User: The target is a bacterial DUF3303 domain-containing protein.

Target sequence: MQTYIVHWQFPDQESHMQGAEAFAGFVEGGCEGDEFDGFKVLNRVVNPEGANGWAIVESSNHQNIWKWSSIWVDNFGVEIEVTPVLTDKEFLSVHKEIAAASN

Starting minibinder: MRRRSGERLKIDINLEDAEGGVYAIPYTIDENLKFIVVLRRLGERYSLFLFSFLKNGFLISIKLVFINDPDELEDAIEEIEEEADEVIEKN

A model of the two together, with the target as the first chain:
């Protein structure tokens, strides 16, 4: 499992209005699609003024991120940007390993 | 058994079910397929959703129907049931 930041951007006002309504329905339905084998949303924030948002996710691979995001792309044309990142714990683990190798 | 004879989504809702703003109903079709139907109130209008999930929460379909008039409810339900039938046939 690796950590990623996923940024989504609605392409226009119509897509945003429809997508925001679908997202409200998804949240009120219990957010069930936010966790499956090899994938989990850790946190999500929405920026309604920019018609976009960010999620911090754990995923075993890129394929599972695409499984999670693809239906929103297909239905609303959202633009997706995926950035691999490290948590504090992951960073510290690698940092310690690098420091040990330097000795 | 892979066959799902007689397993069709039948939605029995009315607009009063969302009097508190939202009404969400899960439907389990089998071990691999389930739906969540959401009726959401938006002032004098409504939105009816079908969210379709495979095993482990993999979201494979979103259907949204806006209801601008109470008379549109039956047609909206029919659209949702048609989508559910298509999803069942594919999965």
């Amino acid at each position: 499992m690796q950590t990623y930041i996923v940024h989504w951007q609605f392409p226009d006002q119509e897509s945003h209005m429809q997508g925001a309504e679908a997202f409200a329905g998804f949240v009120e339905g219990g957010c069930e699609g936010d966790e499956f084998d090899g994938f989990k949303v850790l946190n999500r924030v929405v920026n309604p003024e920019g018609a976009n948002g960010w999620a911090i996710v754990e995923s075993s691979n890129h394929q599972n991120i695409w499984k999670w995001s693809s239906i929103w792309v297909d239905n609303f044309g959202v633009e997706i940007e995926v950035t691999p990142v490290l948590t504090d714990k992951e960073f510290l683990s690698v940092h310690k390993e690098i420091a040990a190798a330097s000795n | 058994m892979r066959r799902r004879s007689g397993e069709r989504l039948k939605i029995d809702i009315n607009l009063e079910d969302a009097e508190g703003g939202v009404y969400a109903i899960p439907y389990t079709i089998d071990e691999n397929l389930k739906f969540i139907v959401v009726l959401r109130r938006l002032g004098e209008r409504y939105s009816l959703f079908l969210f379709s999930f495979l095993k482990n929460g993999f979201l494979i379909s979103i259907k949204l129907v806006f209801i601008n008039d109470p008379d549109e409810l039956e047609d909206a339900i029919e659209e949702i049931e048609e989508e559910a039938d298509e999803v069942i046939e594919k999965n």

Expert: Every structure and effect on binding described here comes from computation rather than experiment.

User: The first step is S61→Y in the binder. What happens?

Expert: Predicted binding is reduced. S61, on strand 4, only grazes target I71. Tyrosine may be too bulky there, but the variant cannot be placed reliably. The starting design remains the reference, the best so far, on which each step builds.

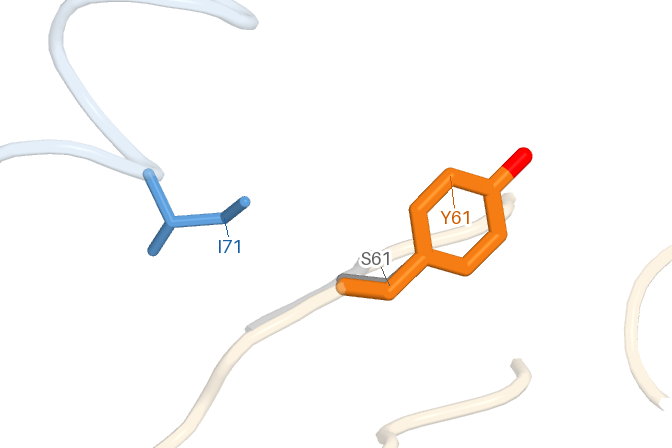
S61→Y beside target I71, with the old side chain gray, the new one orange and target residues blue. Each close-up shows one of several predicted models, with close polar atoms joined by dashes; the text counts only contacts that most of the models share.

User: What about F58→H?

Expert: Predicted binding is essentially unchanged, so the reference stays. F58, on strand 4, rests against target K67. Whether histidine does likewise is unclear, since its placement is uncertain.

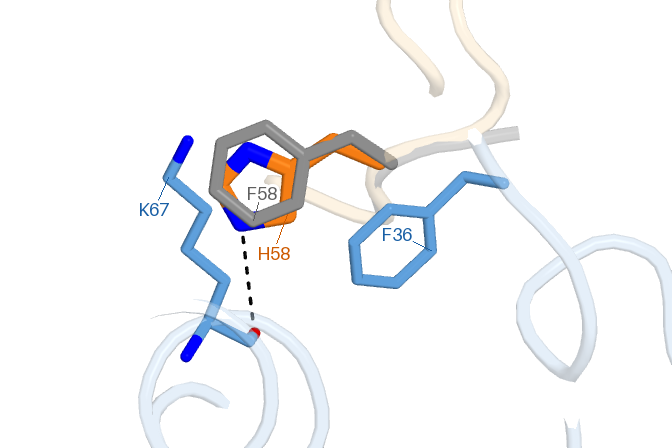
F58→H with target F36 and K67.

User: And K34→N, F58→L and I62→K together?

Expert: This is a poorer predicted binder, with no dependable pose. It gives up the salt bridge from strand 2's K34 to target E32, replaces the ring against target K67, and puts a charge where strand 4's I62 meets the hydrophobic target residues I71 and W72. Any of these could contribute.

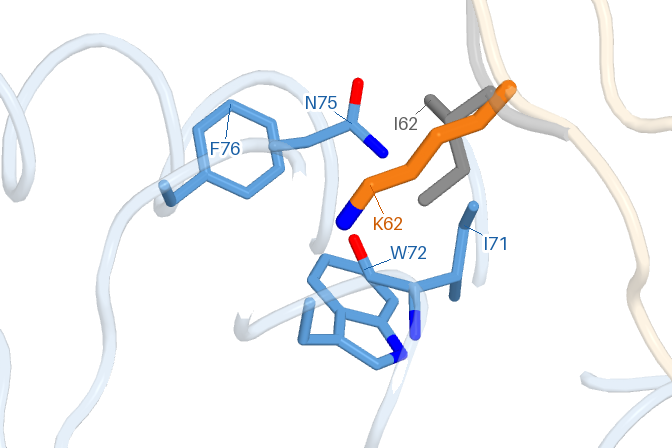
I62→K laid onto the reference pose, near target I71, W72, N75 and F76.

User: How do I36→V, F53→L and G57→K fare?

Expert: Predicted binding is greatly improved, and this becomes the reference. On strand 2, V36 keeps the contacts with target G29 and E32. On strand 3, L53 keeps target E32 but leaves G33. K57, like the glycine, only brushes target G33, E35 and F36, while neighboring F58 gains packing against target F36. Smaller side chains may let the sheet settle against this target loop, though no substitution is tested alone.

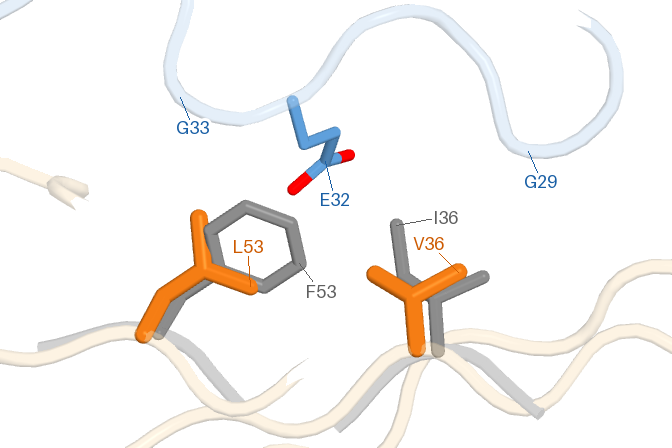
I36→V and F53→L with target G29, E32 and G33.

User: What comes of F49→H, F51→T and S61→F?

Expert: Predicted binding is sharply reduced, and the pose is uncertain. In the reference, strand 3's F49 covers target E21, A22 and G25, and F51 covers target G25 and F26. Glycine leaves room on the helix for flat rings, which smaller, more polar residues probably fill poorly. Bulk at binder position 61 may also hurt.

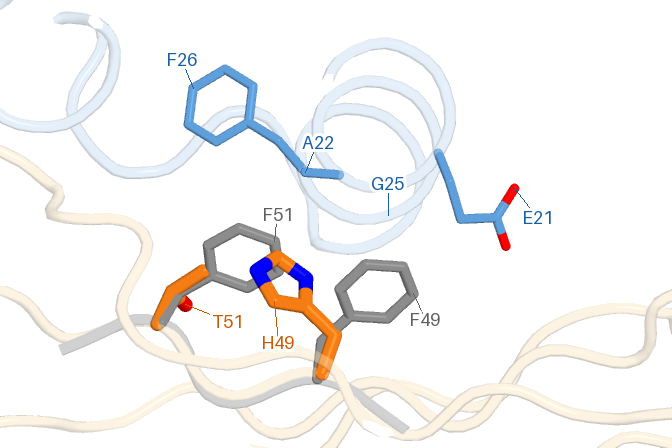
F49→H and F51→T laid onto the reference pose, with target E21, A22, G25 and F26.

User: And F49→Q, I60→W and F66→R?

Expert: The variant is a much poorer predicted binder. It removes the F49 and F66 rings that touch target E21 and enlarges a strand 4 residue that only skims target I71. Lost packing or crowding is plausible, but there is no reliable pose to tell.

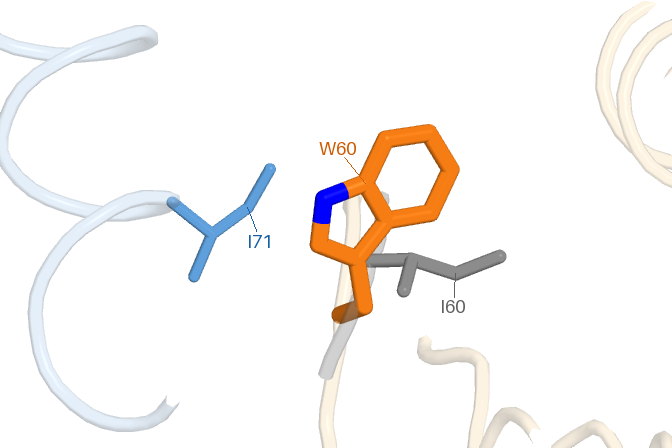
I60→W laid onto the reference pose, beside target I71.

User: What do P26→K, S47→H and S61→G do?

Expert: Predicted binding is improved, and all three enter the reference. On strand 1, P26 has no lasting target contact, whereas K26 forms a salt bridge with target E32. On strand 3, H47 preserves serine's hydrogen bond to target E21. G61 still hardly reaches target I71, and binder F66 loses its contact with target E21. The new charge pair is a plausible cause, though it is not isolated.

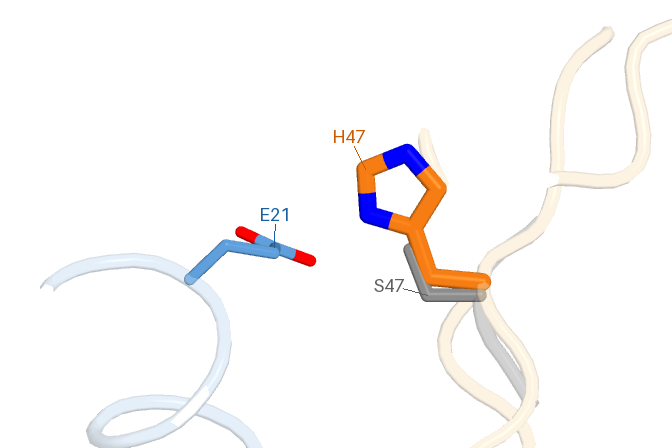
S47→H with target E21.

User: How about F58→I?

Expert: It gives a poorer predicted binder. Both side chains lie against target F36 and K67, so the contacts do not explain the loss. A flat ring may fit better, consistent with histidine being tolerated earlier.

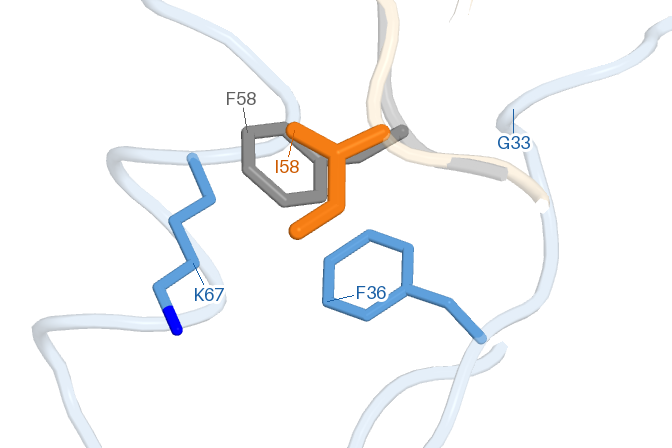
F58→I with target G33, F36 and K67.

User: And L53→Y?

Expert: Predicted binding is greatly reduced. Tyrosine keeps target E32 and reaches G33, as the original phenylalanine does, but binder V36 loses its packing against target E32. An aromatic ring here may push the loop away from strand 2.

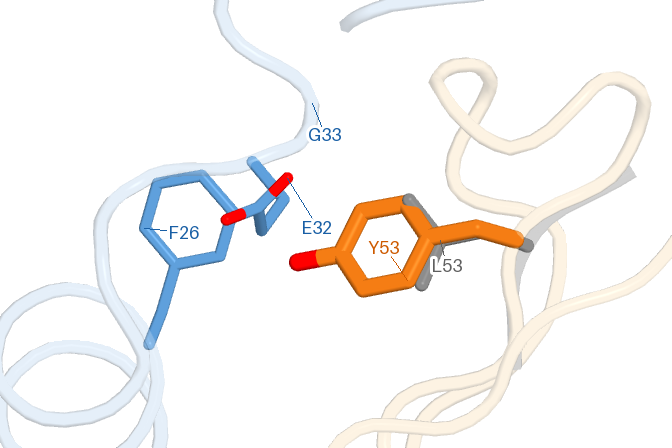
L53→Y with target F26, E32 and G33.

User: What happens with R40→A, K57→G and L59→I?

Expert: The result is a far poorer predicted binder that cannot be positioned with confidence. R40, on strand 2, forms salt bridges with target E21 and E28, which alanine cannot replace. On strand 4, L59 nestles against target F26, I71 and W72, while K57 makes only glancing contact. Losing arginine probably matters, but the effects are not separated.

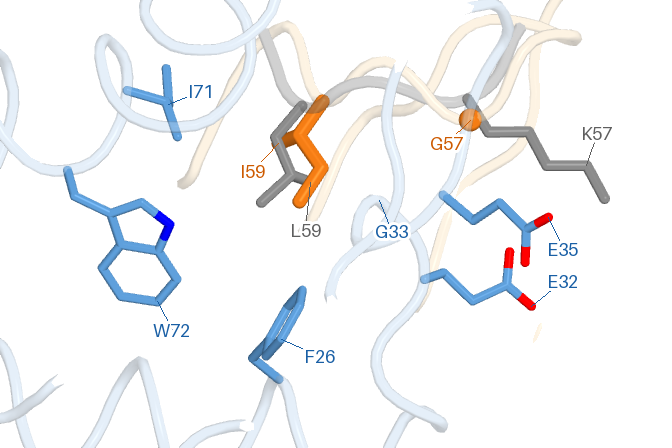
L59→I and K57→G with target F26, G33, E35, I71 and W72.

User: And V22→H, V38→K and F58→Q?

Expert: Predicted binding is much reduced, with no trustworthy pose. V22, on strand 1, touches target E28, and V38, on strand 2, sits just off target G25 and G29. Larger residues may crowd that helix, while glutamine removes the ring against target F36 and K67.

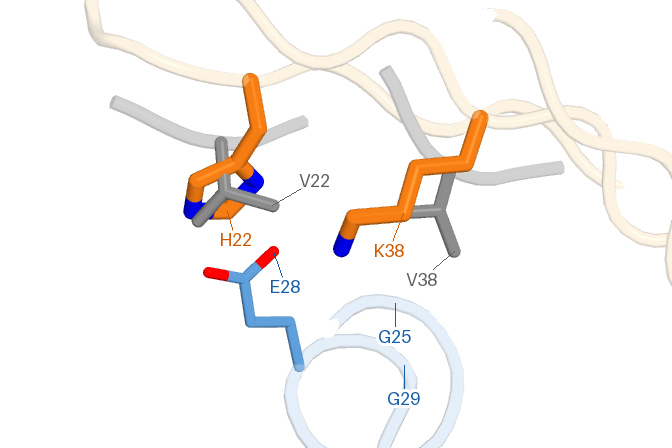
V38→K and V22→H with target G25, E28 and G29.

User: What does A24→F do?

Expert: Predicted binding stays about level, and the substitution is not kept. A24, on strand 1, skims target E28 and G29. Phenylalanine makes fuller contact with G29, to no evident benefit.

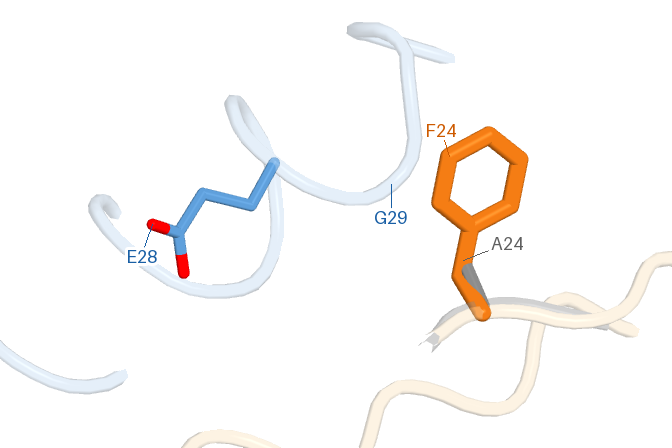
A24→F with target E28 and G29.

User: How about V36→H, H47→K and K57→Q?

Expert: This step yields a much poorer predicted binder. H36 hydrogen bonds to target E32 but leaves G29, and binder K26 stops packing against target E32. K47 trades the hydrogen bond to target E21 for a salt bridge, and Q57 gains a backbone hydrogen bond with target G33. The new polar contacts apparently fail to offset the disturbed packing.

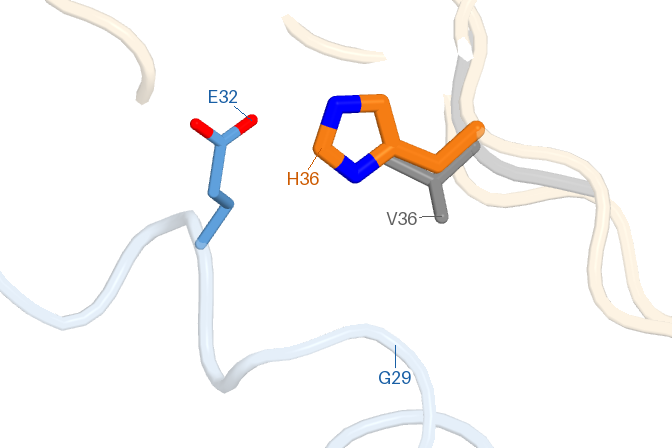
V36→H with target G29 and E32.

User: And L59→I alone?

Expert: Predicted binding is reduced. Isoleucine retains target F26 and I71 but loses W72. Branching closer to the backbone seems to suit this hydrophobic patch less well.

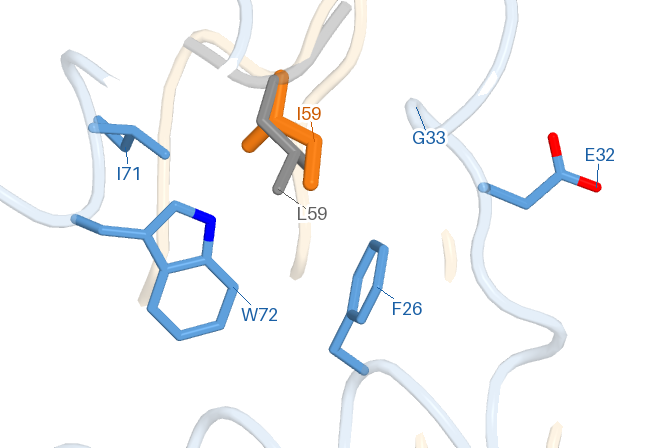
L59→I with target F26, I71 and W72.

User: What about V22→A?

Expert: This is a better predicted binder and becomes the reference. Alanine touches target E28 just as valine does, so the contacts leave the gain unexplained. A smaller side chain may ease the approach to the helix.

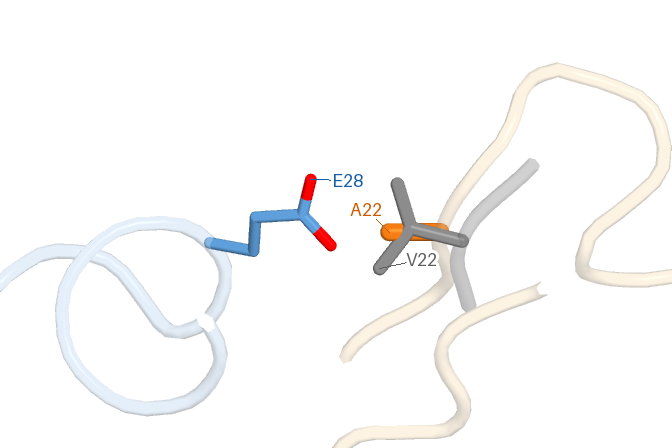
V22→A with target E28.

User: What follows from K26→L, F49→E and F51→M?

Expert: Predicted binding is strongly reduced, and no clear pose emerges. Leucine cannot form the salt bridge to target E32, both rings over target G25 disappear, and binder E49 could repel target E21.

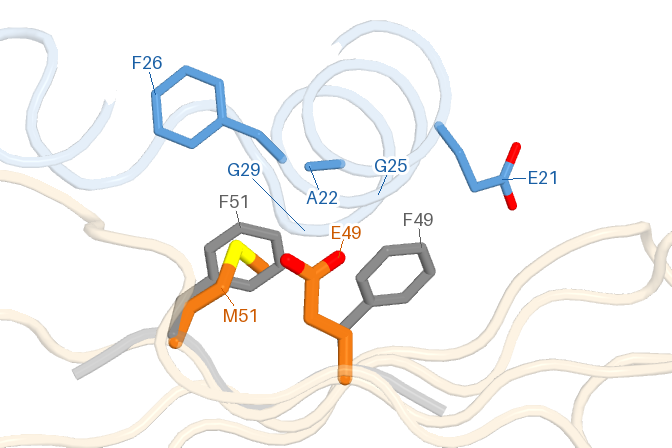
F49→E and F51→M laid onto the reference pose, with target E21, A22, G25, F26 and G29.

User: And F49→L, F51→N and N56→R?

Expert: Together they make a far poorer predicted binder. L49 keeps target A22 and G25 but loses E21, N51 scarcely reaches target F26, and loop residue R56 loses asparagine's contact with target F36. Binder R40 also loses its salt bridge to target E28. New packing of binder I62 against target F76, and binder L64 against target E21, does not appear to compensate.

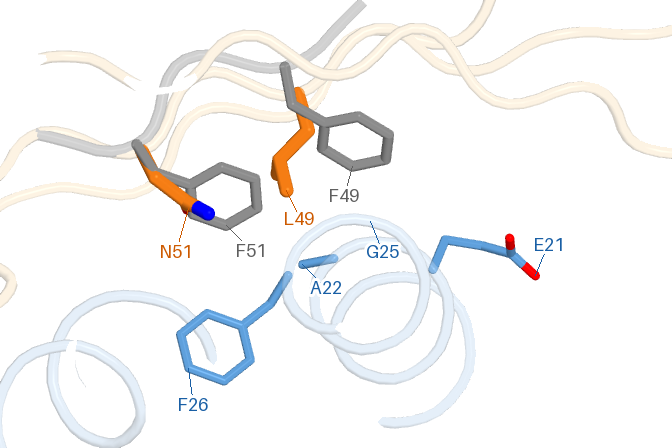
F49→L and F51→N with target E21, A22, G25 and F26.

User: Which design is best overall?

Expert: The one carrying V22→A, P26→K, I36→V, S47→H, F53→L, G57→K and S61→G. It is a far better predicted binder than the start, with a confidently modelled interface.

Final sequence: MRRRSGERLKIDINLEDAEGGAYAIKYTIDENLKFVVVLRRLGERYHLFLFSLLKNKFLIGIKLVFINDPDELEDAIEEIEEEADEVIEKN

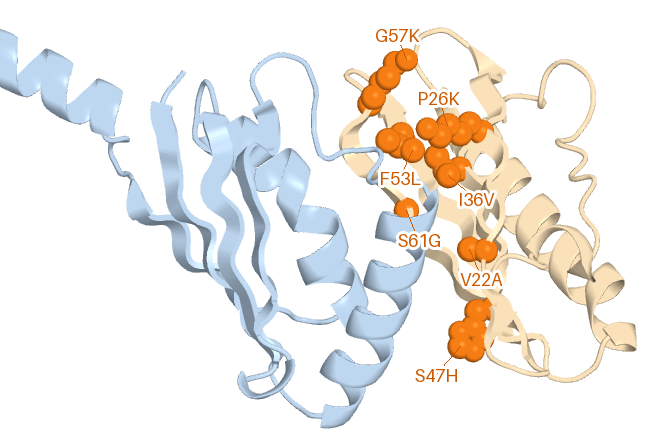
The final complex, with the target pale blue, the binder pale orange and side chains that differ from the start as orange spheres.

User: What does this target want from a binder?

Expert: The predictions favor a sheet with a hydrophobic center: binder F49 and F51 over target G25, leucine at 59 against target F26 and I71, I62 against target I71 and W72, and a ring at 58 by target F36 and K67. Around it, they favor partners for the target's glutamates: R40 for E21 and E28, H47 for E21, and K26 and K34 for E32. Of these, only positions 58 and 59 are tested singly.

Modest side chains do best at binder positions 22, 36 and 53, namely alanine, valine and leucine. The predictions argue against tyrosine at 53 or 61 and isoleucine at 58 or 59. From combined substitutions, they also caution against replacing F49, F51 or R40, or putting a charge into the hydrophobic center.